# Reading a nanobody interface, mutant by mutant

Let's begin with the surface our binder covered. It lay on an NAD dependent epimerase/dehydratase family protein from Gemella, and it offered hydrophobic side chains on strands, polar ones on helices, and loops rich in acids and lysines.

Here is the target: MKNIALIGSTGSIGQEIYNQLSQKDKVHVDTFNRKNIEGLLNSEYDVVICAAPSSGKLKTNLGLDNRDKDIEKLCKVIKEVKTERFILISSQSAINEEDKPYGKVQKRVMDSVLSHHKNYTVYMVDTLYGPSLNKGFISDIITKRWSFLSDELIQKLPELTNYYRKIENTNLWEGYIDLPKDILEKLPNIVDIYPDDKIFQTTPISTLARTVVENIEVSQGLKNSISETEVFSGKQIKDLYENPNENTFLGKYFMKQKI

And here is the starting binder, a nanobody of 122 residues: EVQLVESGGGLVQPGGSLTLSCAASGFTFSNSPMAWYRQAPGKKRELVAGILNGGRLYYMDSVKGRFTISRDNAKNSVYLQMNSLRAEDTAVYYCARIDSADSWVDVDLDSWGQGTLVTVSS

Here is the predicted structure of the unmutated complex.
Amino acid sequence: MKNIALIGSTGSIGQEIYNQLSQKDKVHVDTFNRKNIEGLLNSEYDVVICAAPSSGKLKTNLGLDNRDKDIEKLCKVIKEVKTERFILISSQSAINEEDKPYGKVQKRVMDSVLSHHKNYTVYMVDTLYGPSLNKGFISDIITKRWSFLSDELIQKLPELTNYYRKIENTNLWEGYIDLPKDILEKLPNIVDIYPDDKIFQTTPISTLARTVVENIEVSQGLKNSISETEVFSGKQIKDLYENPNENTFLGKYFMKQKI
Amino acid sequence: EVQLVESGGGLVQPGGSLTLSCAASGFTFSNSPMAWYRQAPGKKRELVAGILNGGRLYYMDSVKGRFTISRDNAKNSVYLQMNSLRAEDTAVYYCARIDSADSWVDVDLDSWGQGTLVTVSS
């Protein structure tokens, strides 16, 4: 019987991991979130899997989210937990954007794992997709639930100011994700804030979860590469959404989303 | 704190070759994905090539087979080998770190360097 603690079990990644763990024999899983995380210190675990902290890069980098108290608590738990192995779901930002606020948060959590556990694996992910995700570039394109709009689009459709609020000192508006149908019909198929010129490393969320669960008994250090990860520009993702094909994992996913 | 210094540009004839270099400092280079961008006068900056973690590569369609991105972690440097140059390759070339996925919104949080000018002219 393996005793596993799963931190962040209510998030999209955590739910996928939990569902796949529950299919394994001889595994017991205790689940934790930010409200009950300190309870993790009352037991010893064979493995701790951490899918926290949650996403929020743009707002964190703009100074709109203060996560310090939650991160201090998480790092304290990482330091004090008794476990043979620690598995962290982290972000590429921890290594390539460590000078920005979000990267600093991710690096601090990662460094706490590296400093206090000799048996670890850290999965460094970029862009996840799959039916259980409700936010992010690929999810927004599929669902038409635009988290952000440009000044230019707001100027063309001023009624959007009933649903979106200006982010100070930017050209962006943040808003409600459920727009009326008559407003949605006036919007372009893909709104203008999604960049053509950024590179995305896309990974199916189910593949990430399977990789974690299948490797729960080994320690692999820092993992920059996960199977079925593909590389696209934003333009290529948009083109693939408009005209999907079966040549890529993302293309197959987009084909399944069309009616 | 982050410094990216491009060099190696110049004037070449169509069909010629150039190697661009980018010296990086102020961040952990060896684990940072790197890219080359270019901007022609009066046009939008465009992504040319990327070298990602795990050795994965990206190229825009028009340069595929002609350009090769590489890196030397010991020298904190990234390179762009440009072969079979065409007039449409004329631009100022910039190197940059590649952001993670959550920065898909077009908010410029990094500054750009001066770049290096490549002119392809007969």

I'll number residues sequentially along each chain, without an antibody numbering scheme. The structures, like every gain, loss and tie I describe, were computational estimates rather than measurements. Each mutant was made from the best design so far, which I'll call the baseline, and compared with it.

## L109→W

We start in the binder's CDR3, where L109 only grazed target K100. The L109→W mutant was predicted to bind the target about as well as the baseline, which stayed in place.

The tryptophan found no steady partner, and binder S103 stopped resting against target K57. A larger side chain apparently had little to offer at this fringe of the interface.

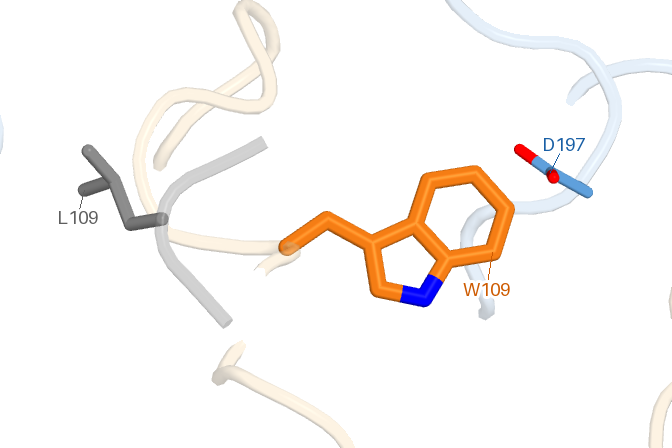
L109→W near target D197, with the old binder laid onto the new pose, the old side chain gray, the new one orange and the target blue. In every panel, a dashed line is a polar contact in that particular model; the discussion ignores those that don't recur across predictions.

## R56→N

Over in CDR2, binder R56 hydrogen-bonded to target S225 and lay against T229 and V231. Judged against the baseline, R56→N conferred diminished predicted binding, and it was dropped.

The mutant could not be placed reliably on the target, so I can only infer that asparagine was too short to do both of arginine's jobs.

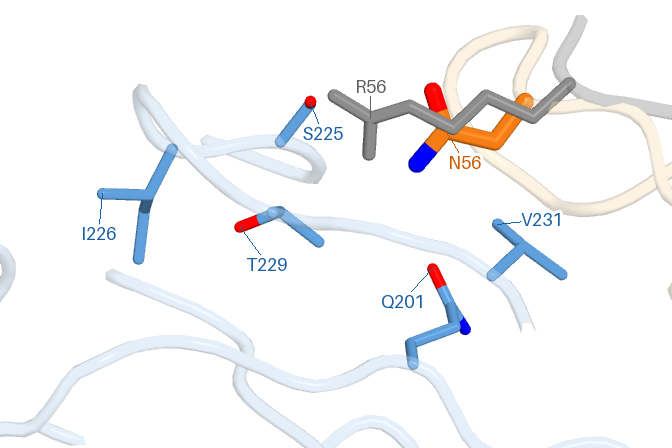
R56→N with target Q201, S225, I226, T229 and V231.

## S103→G

Binder S103, in CDR3, leaned on target K57 and hydrogen-bonded to it, while its backbone bonded to target K198. Our model suggested that S103→G did not appreciably affect recognition of the target, so serine stayed.

Glycine merely brushed target I193 and Y194. Elsewhere, binder A101 lost its backbone bond to target D126, and binder Y58 picked up contact with target V231. These contacts don't readily explain the tie.

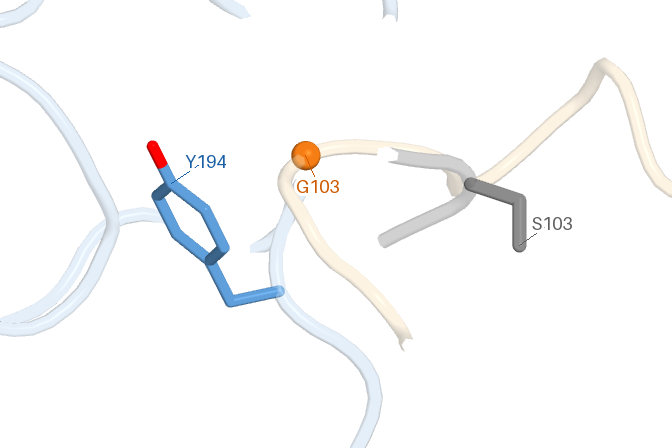
S103→G beside target Y194, with the old binder laid onto the new pose.

## L109→I

Now back to binder L109 and its glancing contact with target K100. With L109→I, the computed association of binder and target seemed to hold, and the baseline was unchanged.

Isoleucine settled against target K100, while binder S100 lost its hydrogen bond to target K57. Perhaps the two effects cancelled, or perhaps neither mattered much.

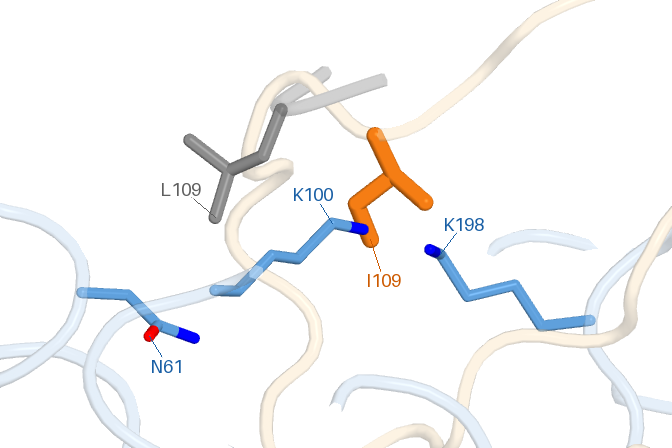
L109→I with target N61, K100 and K198.

## N53→S

Next came N53→S in CDR2, where the binder's asparagine had hydrogen-bonded to Q92 on a target helix. The predicted outcome for binding was essentially no change, and asparagine was retained.

Serine made a hydrogen bond to the same glutamine, which suggests that either small polar side chain could serve.

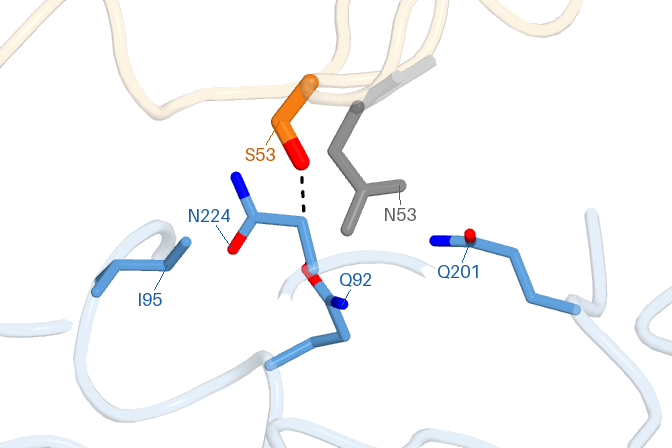
N53→S with target Q92, I95, Q201 and N224.

## R97→Y

Consider the mixed surroundings of binder R97 in CDR3. It formed a salt bridge with target D99, but also sat near the positive charge of target K100. The R97→Y mutant was predicted to bind worse and was set aside.

No dependable pose emerged. Tyrosine would remove both the attraction and the repulsion, so my reading is that the salt bridge was worth more than the nearby lysine cost.

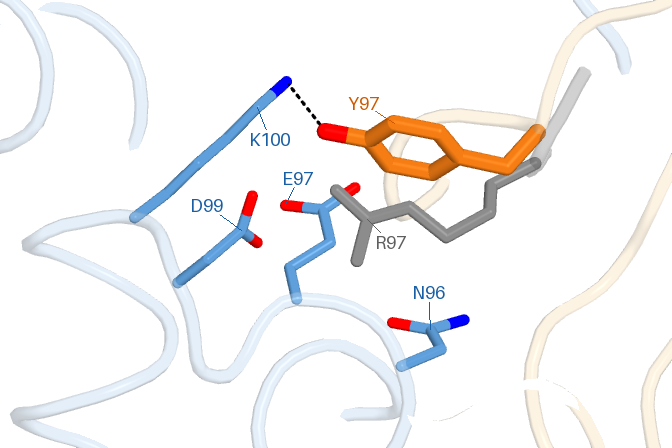
R97→Y with target N96, E97, D99 and K100.

## I98→L

Next door, binder I98 rested on I199, a strand residue of the target. Compared with the baseline, I98→L gave weaker modelled binding, so isoleucine stayed.

There was no trustworthy pose to inspect. These two side chains differ only in their branching, so shape probably mattered here, whether for meeting the target or for supporting CDR3.

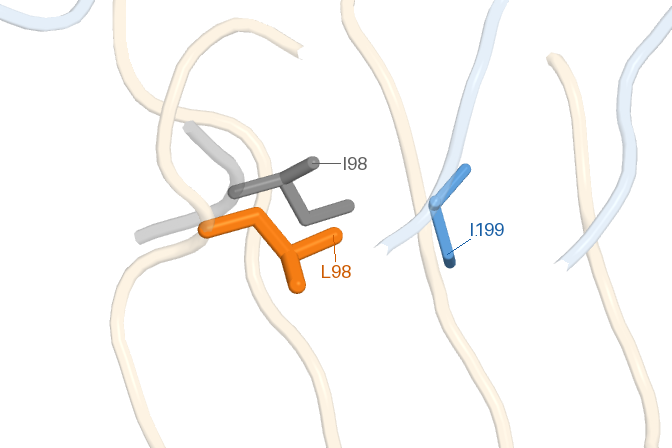
I98→L beside target I199.

## S32→D

Let's move to CDR1, where binder S32 made only faint contact with target N96. Our model suggested that S32→D hindered recognition of the target, and it was not kept.

The mutant's placement was uncertain, and so faint a contact explains little. Possibly a new negative charge was unwelcome near the target's acidic run of E97, E98 and D99.

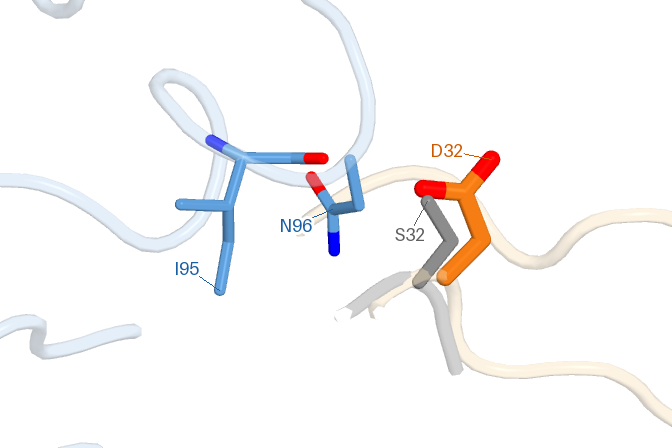
S32→D with target I95 and N96.

## V107→K and L109→D

Here two hydrophobic CDR3 residues became charged. Binder V107 had no steady target partner, and L109 just skimmed target K100. With V107→K and L109→D, the predicted association seemed to deteriorate, and both were discarded.

No reliable pose was found. Position 109 had tolerated two other hydrophobic residues, so charge may have unsettled the loop, but we can't assign the loss to either mutation.

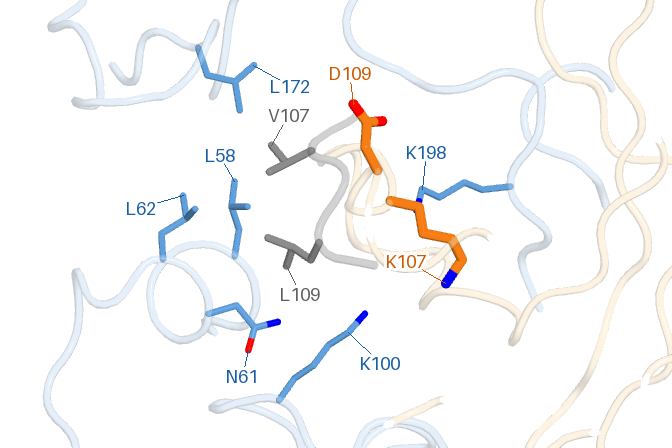
V107→K and L109→D laid onto the earlier design's pose, with target L58, N61, L62, K100, L172 and K198.

## N53→G and Y58→V

Two changes were made to the binder's CDR2, N53→G and Y58→V. The asparagine had bonded to target Q92, and the tyrosine had lain across target I199, S233 and Q236. The computed outcome for binding was a decline, so the baseline stood.

Without a firm pose, we have only chemistry to go on. Glycine cannot make the side-chain bond that serine preserved, and valine covers much less surface than tyrosine. Either could have hurt.

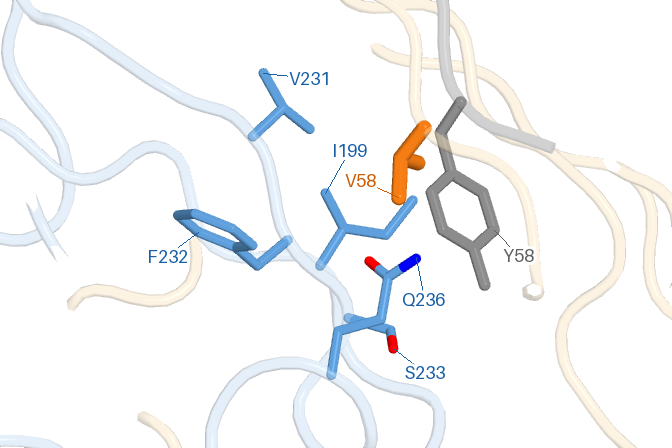
Y58→V with target I199, V231, F232, S233 and Q236.

## T28→W

In CDR1, binder T28 hydrogen-bonded to E98 on a target loop. The T28→W mutant was expected to bind the target worse, and threonine remained.

Its pose was unresolved. A small hydroxyl group suits a carboxylate, and a bulky indole plausibly could not reproduce that arrangement.

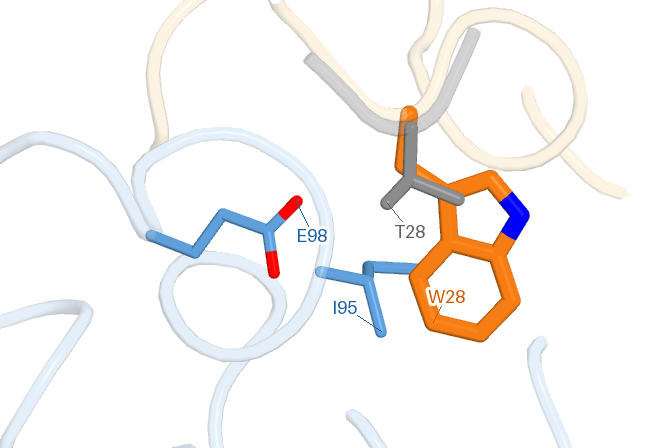
T28→W with target I95 and E98.

## S100→N

Binder S100, in CDR3, hydrogen-bonded to target K57 and S93, nestled against S93, and used its backbone to bond to target E97. Judged against the baseline, S100→N conferred greatly improved predicted binding. This mutant became the new baseline.

Asparagine kept the S93 and E97 contacts, engaged K57 through a backbone hydrogen bond, and reached target Q92. Binder D102 gained a hydrogen bond to target S91, although packing was lost between binder D99 and target E97, and between binder V105 and target L58. The longer amide probably filled this polar site more fully while still allowing hydrogen bonds.

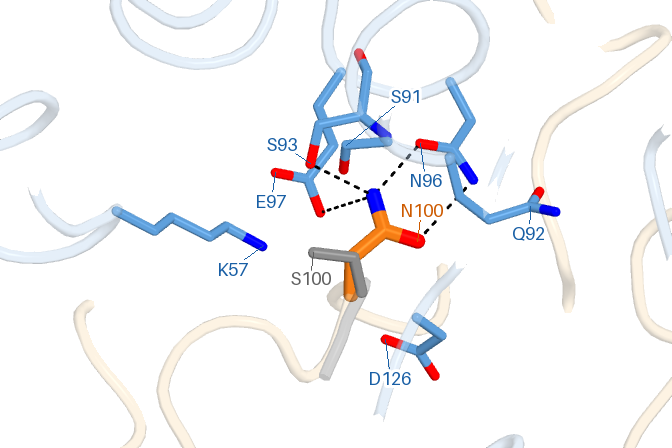
S100→N with target K57, S91, Q92, S93, N96, E97 and D126.

## G54→L and D106→Y

In that baseline, binder G54 in CDR2 scarcely reached target N224, while binder D106 in CDR3 formed a salt bridge with target K198. Our model suggested that G54→L with D106→Y severely hindered recognition, and neither went forward.

Leucine lay against target N224 and S225, but tyrosine had no lasting contact. Binder V105 regained target L58, and binder D102 lost its bond to target S91. The missing salt bridge is a plausible cause, though replacing glycine could also have strained CDR2.

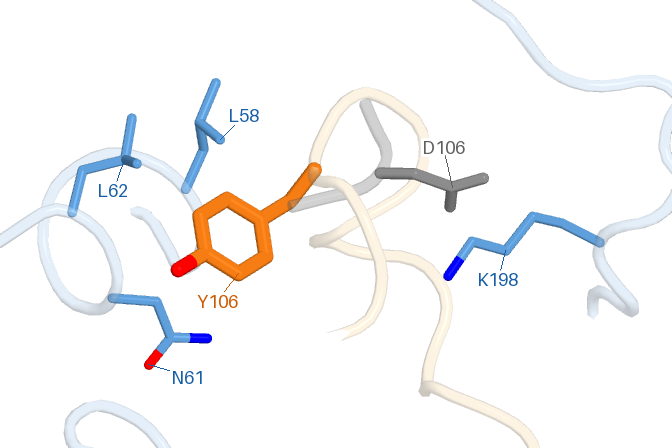
D106→Y with target L58, N61, L62 and K198.

## L52→Y and D99→L

Binder L52, in CDR2, sat on target I199, Q201 and V231. The binder's own D99, in CDR3, made a salt bridge with target K198 but lay close to the like charge of target E97. With L52→Y and D99→L, the computed association seemed to improve greatly, and both joined S100→N in the baseline.

Tyrosine kept the same packing partners and added hydrogen bonds to the backbone of target I199 and Q201. Leucine rested against target E97 and bonded through its backbone to K198. Binder N31 gained hydrogen bonds to target I95 and N96, and packed against the latter. Meanwhile, binder N100, A101 and D102 lost contacts with target Q92, D126 and S91, respectively.

Bonding to the strand's backbone and relieving charge repulsion could both have helped. Because the mutations came together, I can't divide the credit.

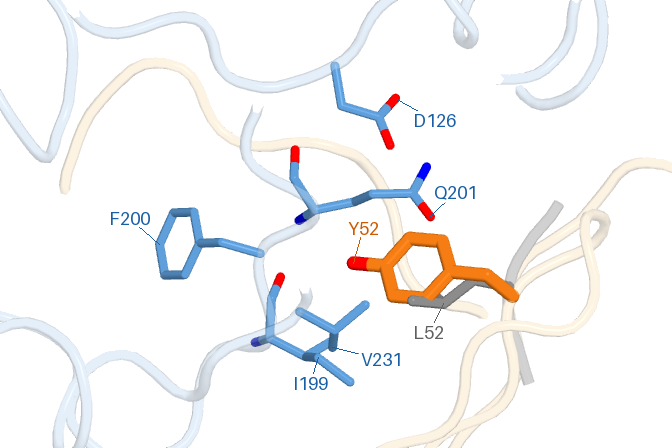
L52→Y with target D126, I199, F200, Q201 and V231.

## N31→F and Y58→H

The binder then received N31→F in CDR1 and Y58→H in CDR2. N31 had nestled against target I95 and N96, bonding to the backbone of the first and through its own backbone to the second. Y58 had covered target I199, S233 and Q236. The predicted outcome was a steep decline in binding, and the pair was dropped.

Phenylalanine only brushed target Q92 and N224, and histidine hardly reached Q236. Binder Y52 lost its bonds to the target backbone and binder L47 came away from target D197, although binder T28 and N53 gained contacts. The disturbance evidently spread. Both mutants lacking Y58 fared poorly, which hints that its broad ring mattered, but each carried a second mutation.

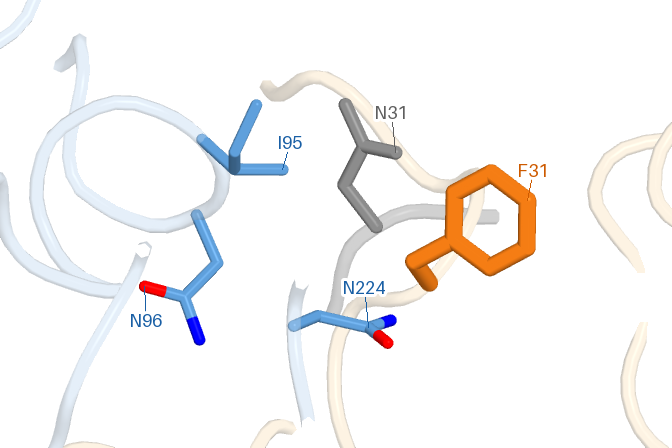
N31→F with target I95, N96 and N224.

## P33→T and Y52→H

Binder P33, in CDR1, leaned on target N96. Binder Y52 lay over target I199, Q201 and V231, bonding to the backbone of the first two. The mutant with P33→T and Y52→H was predicted to bind far worse, leaving the baseline intact.

Threonine found no steady partner, and histidine touched and hydrogen-bonded to Q201 alone. Binder N31 lost its hold on target N96, and binder R56 its bond to target S225, while binder I98 and W104 made new contacts. Histidine may have been too short to span the site, and losing proline may have loosened CDR1. Neither was tested alone.

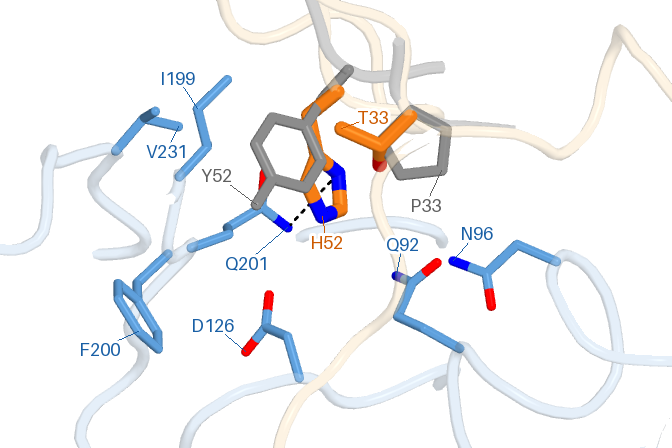
Y52→H and P33→T with target Q92, N96, D126, I199, F200, Q201 and V231.

## L52→Y, D99→L and S100→N together

So the best design overall carried L52→Y, D99→L and S100→N. It was predicted to bind far better than the start, and its interface was modelled with confidence.

Here is its sequence: EVQLVESGGGLVQPGGSLTLSCAASGFTFSNSPMAWYRQAPGKKRELVAGIYNGGRLYYMDSVKGRFTISRDNAKNSVYLQMNSLRAEDTAVYYCARILNADSWVDVDLDSWGQGTLVTVSS

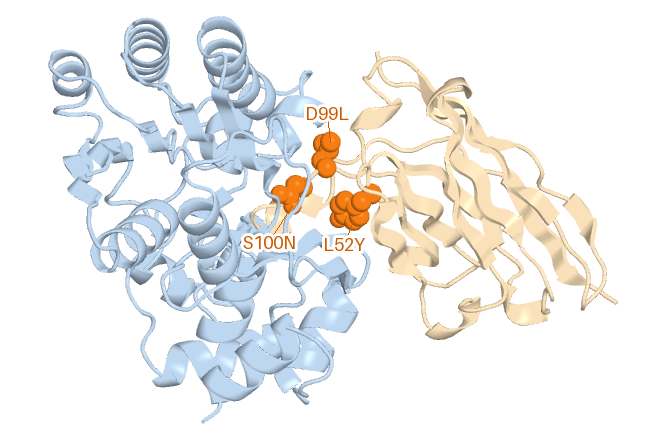
The whole final complex, with the target pale blue, the binder pale orange, and the side chains of L52→Y, D99→L and S100→N as orange spheres.

What, then, did this target want? On its strands, the predictions favored well-shaped hydrophobic cover around target I199, supplied by binder L47, Y52, Y58 and I98. Tyrosine at 52 also reached the target backbone, and the long arginine at 56 joined target S225 to T229 and V231. In CDR3, binder W104 and V105 met another hydrophobic patch around target F148, though neither was varied.

Along the polar helix and charged loops, the predictions favored asparagine at binder position 100, the one gain traceable to a single mutation. In the final model it lay against target D126 and hydrogen-bonded to T127, with backbone bonds to K57 and E97. They also favored small hydrogen-bonding residues at binder positions 28 and 53, and arginine at 97 facing target D99. Support for binder N31, P33 and L99 came only from paired mutations. So did the case for an acidic partner for target K198, a role held by binder D110 in the final model.

Binder position 103 tolerated glycine, and 109 tolerated other hydrophobic residues. Elsewhere, the predictions argued against adding negative charge near the target's acidic loop, giving up salt bridges for tyrosine, putting bulky rings in place of CDR1's polar contacts, and shortening or reshaping the side chains that covered the strands.